# Nanobody mutations against a gamma-glutamylcyclotransferase AIG2-like domain

The target was the gamma-glutamylcyclotransferase AIG2-like domain-containing protein from Spiribacter.

Target sequence: MKRIFVYGLLRPGFEGAGLLGDARPLGAATTSGLLYDLGGYPGLVPGAGVVHGEICAVDDTRLPALDAFEDYNPADPAGSLYIRTAMTAWLVASGEAIPVQAYRYNRPVPEHAWIPDGDYARYAAGRG

Starting nanobody, numbered sequentially along the chain: DVQLVESGGGLVQPGGSLRLSCAYSGSILLVRSVDWYRQAPGKERELVAGIRIGNRKRADSTNYADSVKGRFTISRDSAKNTVYLQMNSLKPEDTAVYYCNARAYTSGGLGDYWGQGTQVTVSS

All structures and changes in binding described here came from computation rather than measurement.

## CDR1 and CDR3 at the helical surface

The first design changed the binder's leucine 29 to aspartate in CDR1, where the leucine had rested against the target's Ala65. Computed binding went down. The variant could not be placed reliably on the target, perhaps because a short, charged side chain made a poor partner for alanine's methyl group.

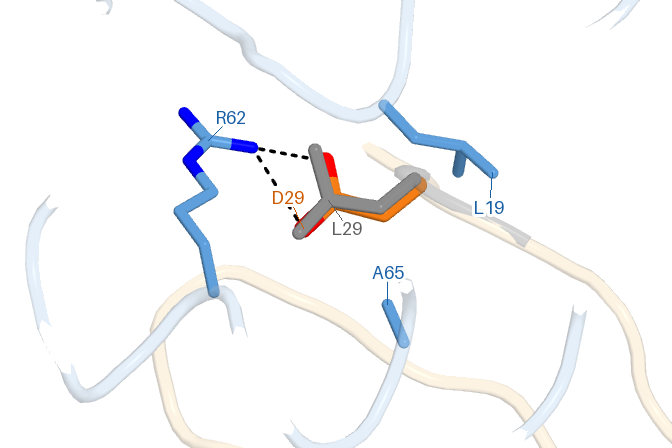
Leucine 29 to aspartate near Leu19, Arg62 and Ala65, with the old side chain gray, the new one orange and target residues blue. These views use one predicted model apiece and draw its polar contacts as dashes; the description keeps to bonds found in a majority of the models.

Returning to the starting nanobody, the next design changed tyrosine 105 to isoleucine. This CDR3 tyrosine had covered the target's Pro64, Ala65 and Ala68. The calculation disfavored the mutation and gave no dependable binding geometry. Isoleucine is hydrophobic, but probably could not replace a broad ring lying over these small helical residues.

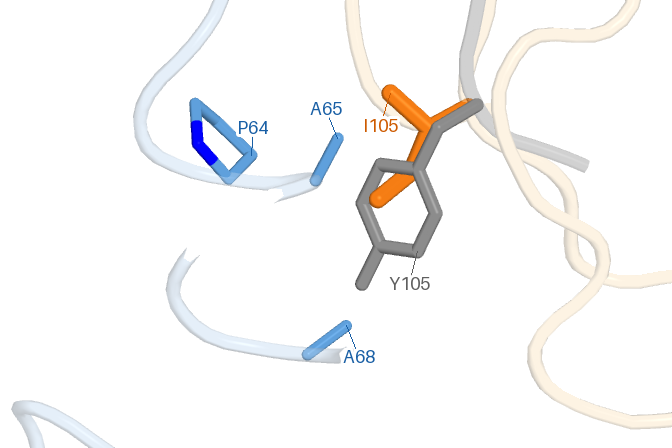
Tyrosine 105 to isoleucine beside the target's Pro64, Ala65 and Ala68.

One design combined leucine 29 to tryptophan, asparagine 55 to serine, tyrosine 105 to tryptophan and serine 107 to arginine. Besides the contacts of Leu29 and Tyr105 above, the binder's Asn55 had hydrogen-bonded to the target's Phe69 backbone, and Ser107 had grazed its Thr61. The set was predicted to be harmless but no improvement, and was not kept. Trp29 reached the target's Thr61 and Arg62, and Trp105 preserved the tyrosine's contacts. Ser55 lost the hydrogen bond, while Arg107 brought positive charge near the target's Arg62. Gains and losses may have cancelled.

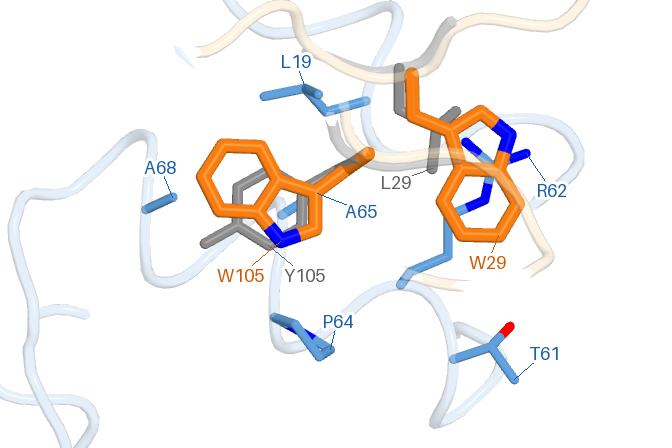
Tyrosine 105 to tryptophan and leucine 29 to tryptophan, with the target's Leu19, Thr61, Arg62, Pro64, Ala65 and Ala68.

Leucine 29 to phenylalanine revisited the binder's contact with target Ala65. Computed binding went up, making this the best design so far. The ring kept Ala65 and extended to the target's Thr61 and Arg62, so wider coverage of the helix was the likely benefit. The binder's Leu30 also gained the target's Leu19, and Lys57 settled against its Phe69, although Arg56 lost side-chain contact with its Glu15.

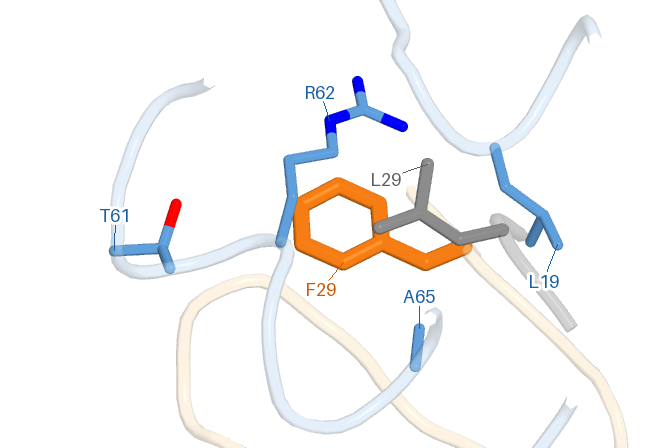
Leucine 29 to phenylalanine among the target's Leu19, Thr61, Arg62 and Ala65.

## CDR2 and the area around the target's Phe69

With Phe29 retained, arginine 56 was changed to tyrosine. This CDR2 arginine had lain against the target's Leu9 and Gly40, with a backbone hydrogen bond to its Glu15. The mutation was predicted to be harmful. Tyr56 reached the target's Tyr41 and Phe69 and hydrogen-bonded to Glu70, but the binder's Leu30 and Lys57 both lost their packing against Phe69. With these neighbors, the ring may have displaced contacts worth more than it added.

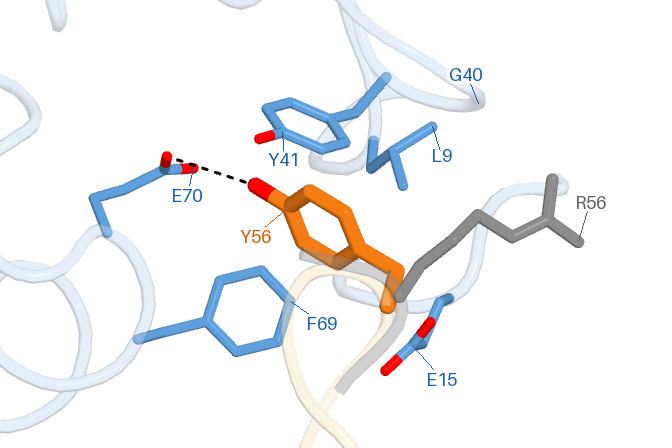
Arginine 56 to tyrosine amid the target's Leu9, Glu15, Gly40, Tyr41, Phe69 and Glu70.

Lysine 57 to histidine altered a binder residue that had touched the target's Leu9, Tyr41, Phe69 and Tyr82, hydrogen-bonded to the Phe69 backbone and formed a salt bridge with Glu70. Relative to the best design so far, computed binding fell. His57 met the target's Tyr41, Leu81 and Tyr82 and hydrogen-bonded to Asp71. The likely cost was that nothing in this design replaced the lysine's bonds to Phe69 and Glu70.

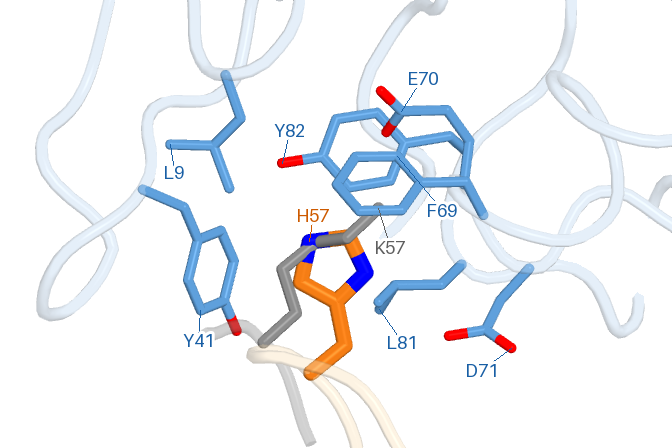
Lysine 57 to histidine with the target's Leu9, Tyr41, Phe69, Glu70, Asp71, Leu81 and Tyr82.

The binder's leucine 30, nestled against the target's Leu19, Ala68 and Phe69, was next changed to threonine. The calculation strongly disfavored this design. Its placement was uncertain, plausibly because the shorter, more polar threonine could not fill that nonpolar patch.

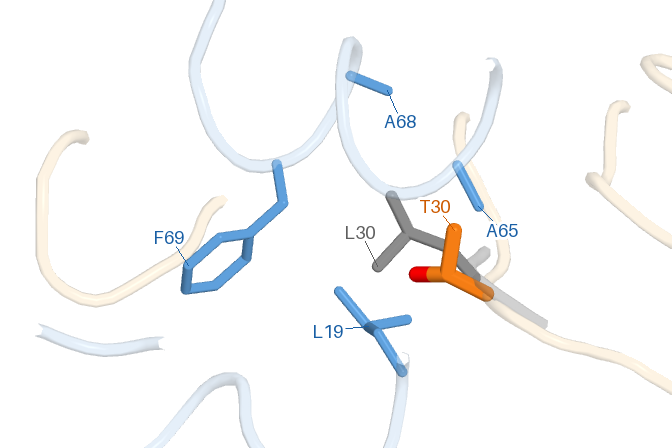
Leucine 30 to threonine near the target's Leu19, Ala65, Ala68 and Phe69.

## Side chains across the three loops

Tyrosine 105 to arginine put a charge where the binder's ring had covered target Pro64, Ala65 and Ala68. Computed binding dropped sharply, and no trustworthy complex emerged. As with isoleucine, losing the aromatic ring probably mattered, and this nonpolar patch offered little to compensate a charge.

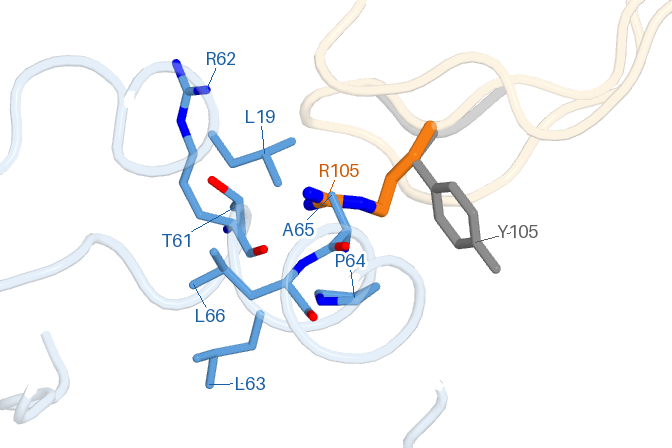
Tyrosine 105 to arginine, overlaid on the earlier design's pose, beside target residues Leu19 and Thr61 through Leu66.

Asparagine 55 to aspartate changed a binder residue that had leaned on the target's Phe69 and hydrogen-bonded to its backbone. This was predicted to be very harmful, leaving the binding mode unresolved. Aspartate cannot donate the amide's hydrogen bond, but serine had also lacked that bond in a tolerated combination. Negative charge near the target's Glu15 was therefore the likelier problem.

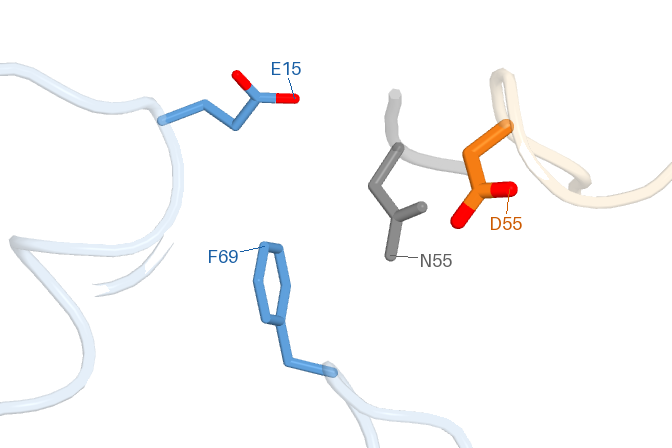
Asparagine 55 to aspartate near the target's Glu15 and Phe69.

Another design changed leucine 30 to arginine, again at the binder's contact with target Leu19, Ala68 and Phe69. Computed binding fell steeply, with no reliable docking arrangement. Together with threonine, this suggested that the patch needed hydrophobic character as well as reach.

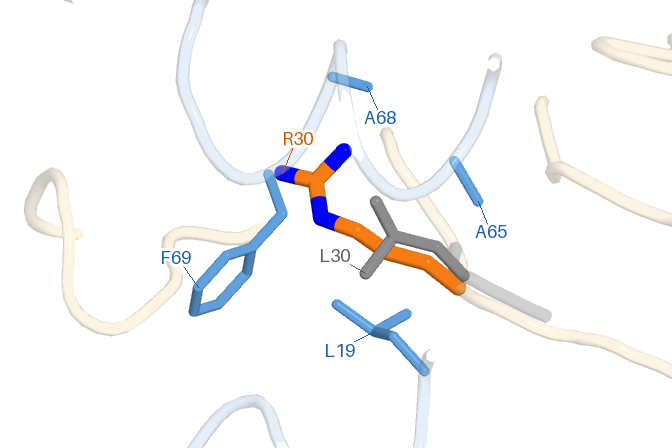
Leucine 30 to arginine, superimposed on the earlier design's pose, with the target's Leu19, Ala65, Ala68 and Phe69.

Arginine 32 to lysine, arginine 52 to threonine, arginine 103 to aspartate and alanine 104 to leucine were then introduced together. None of these binder positions had touched the target consistently. The combination was heavily disfavored by the calculation, which could not settle on a complex. Lost contacts did not explain this. The loops may have changed shape, but no single mutation could be blamed.

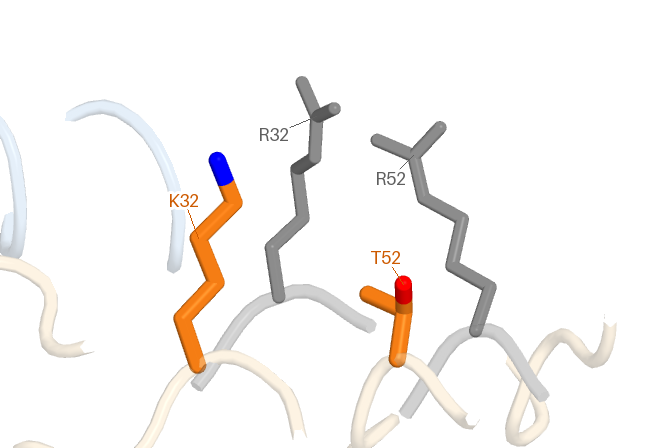
Arginine 32 to lysine and arginine 52 to threonine, with no target residue close enough to draw.

Serine 107 to glycine removed a CDR3 side chain that had only brushed the target's Thr61. The mutation was predicted to be harmful. Gly107 kept the same faint contact, so the interface offered no explanation, though glycine might have loosened the loop.

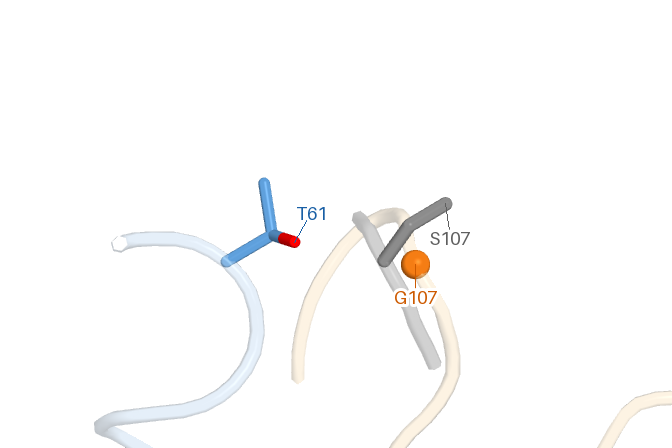
Serine 107 to glycine next to the target's Thr61.

Arginine 56 to aspartate reversed the binder's charge at its contact with target Leu9, Gly40 and Glu15. Computed binding went down by a large margin, and the nanobody's position became uncertain. Aspartate probably offered too little surface to Leu9 and was repelled by Glu15.

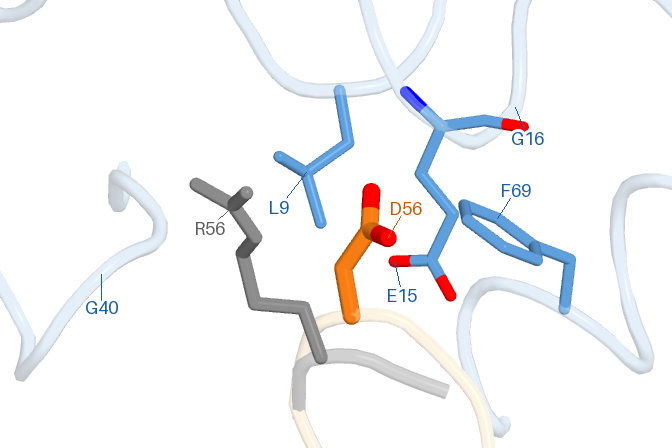
Arginine 56 to aspartate, laid onto the earlier design's pose, near the target's Leu9, Glu15, Gly16, Gly40 and Phe69.

Arginine 32 to glutamate reversed a charge in CDR1, at a position without any persistent target contact. The calculation favored it, and it joined Phe29 in the best design so far. Glu32 also stayed clear of the target. The binder's Arg56 regained side-chain contact with target Glu15, while Lys57 lost its packing against target Phe69. These shifts did not clearly explain the gain, which may have been indirect.

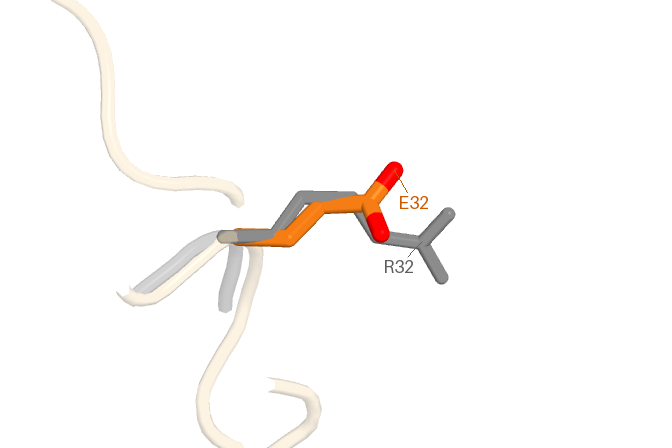
Arginine 32 to glutamate, with no target residue near enough to show.

## The CDR2 and CDR3 loops

On that background came asparagine 55 to serine, arginine 56 to tyrosine, lysine 57 to histidine and glycine 108 to arginine. The binder's Asn55 and Lys57 had hydrogen-bonded to the target's Phe69 backbone, and Lys57 had also met its Tyr41 and Glu70. Arg56 had touched target Leu9 and Glu15, whereas Gly108 had no lasting contact. The set was predicted to be helpful and became the best design so far.

Tyr56 now lay against the target's Leu9, Tyr41, Phe69 and Tyr82 and hydrogen-bonded to Glu70, while His57 met Tyr41, Asp71 and Leu81. Ser55 made only glancing contact, Arg108 had no regular partner, and the binder's Arg58 lost its salt bridge to target Asp71. Tyr56 and His57 had each been disfavored alone, so they may have complemented each other, with tyrosine taking over the lysine's place at Phe69 and Glu70. However, Ser55, Arg108 or the Glu32 background could also have contributed.

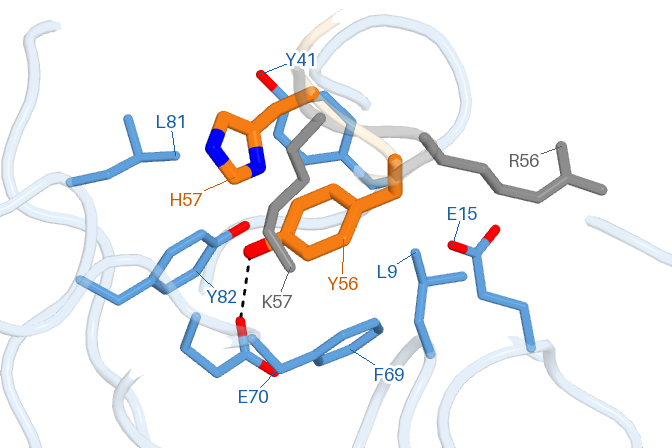
Arginine 56 to tyrosine and lysine 57 to histidine, with the target's Leu9, Glu15, Tyr41, Phe69, Glu70, Leu81 and Tyr82.

That design then received serine 55 to glycine, tyrosine 105 to alanine, threonine 106 to valine and serine 107 to glutamine. The binder's Tyr105 had covered target Pro64, Ala65 and Ala68. Ser55 had skimmed the target's Glu15 and Phe69, and Thr106 and Ser107 its Thr61. Computed binding plunged, and no credible complex was found. Losing the ring at 105 was a plausible cause given the earlier designs, though it was not isolated here.

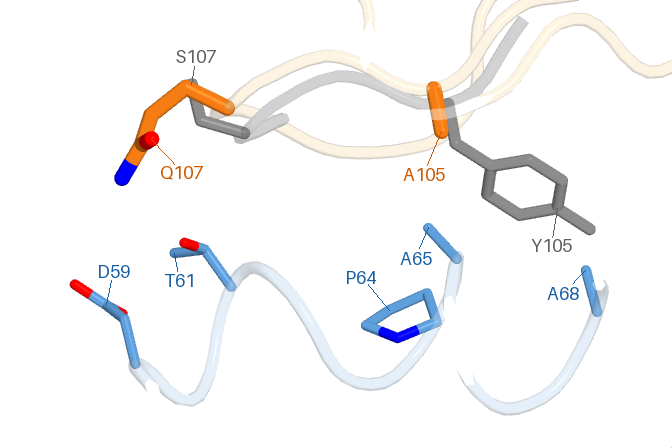
Tyrosine 105 to alanine and serine 107 to glutamine, overlaid on the earlier design's pose, near the target's Asp59, Thr61, Pro64, Ala65 and Ala68.

## What the predictions favored

The best design overall carried Phe29, Glu32, Ser55, Tyr56, His57 and Arg108. Its interface was modelled with confidence, and its computed binding was far above that of the starting nanobody.

Final sequence: DVQLVESGGGLVQPGGSLRLSCAYSGSIFLVESVDWYRQAPGKERELVAGIRIGSYHRADSTNYADSVKGRFTISRDSAKNTVYLQMNSLKPEDTAVYYCNARAYTSRGLGDYWGQGTQVTVSS

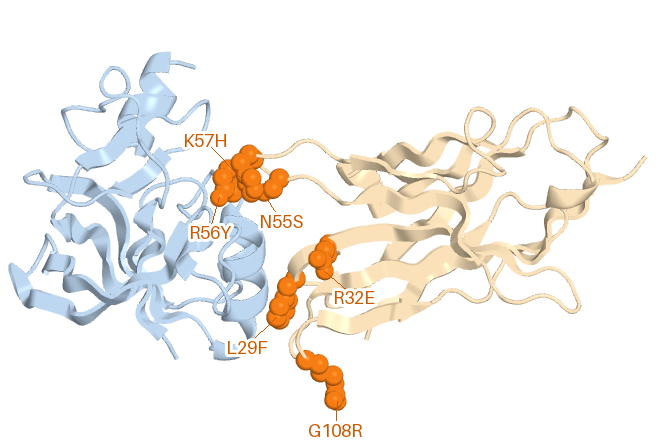
The whole final complex, with the target pale blue, the binder pale orange and side chains that differ from the start as orange spheres.

On the target's helical surface, the predictions favored phenylalanine at binder position 29 against Arg62 and Ala65, leucine at 30 against Leu19, Ala68 and Phe69, and an aromatic ring at 105 over Pro64, Ala65 and Ala68. In CDR2, they favored Tyr56 among the target's Leu9, Tyr41, Phe69, Glu70 and Tyr82, with His57 beside its Tyr41, Asp71 and Leu81, but only when introduced together and alongside other mutations. Away from the target, they preferred glutamate to arginine at 32.

The predictions argued against aspartate at binder positions 29, 55 and 56, polar or charged replacements at 30, nonaromatic side chains at 105, and glycine at 107.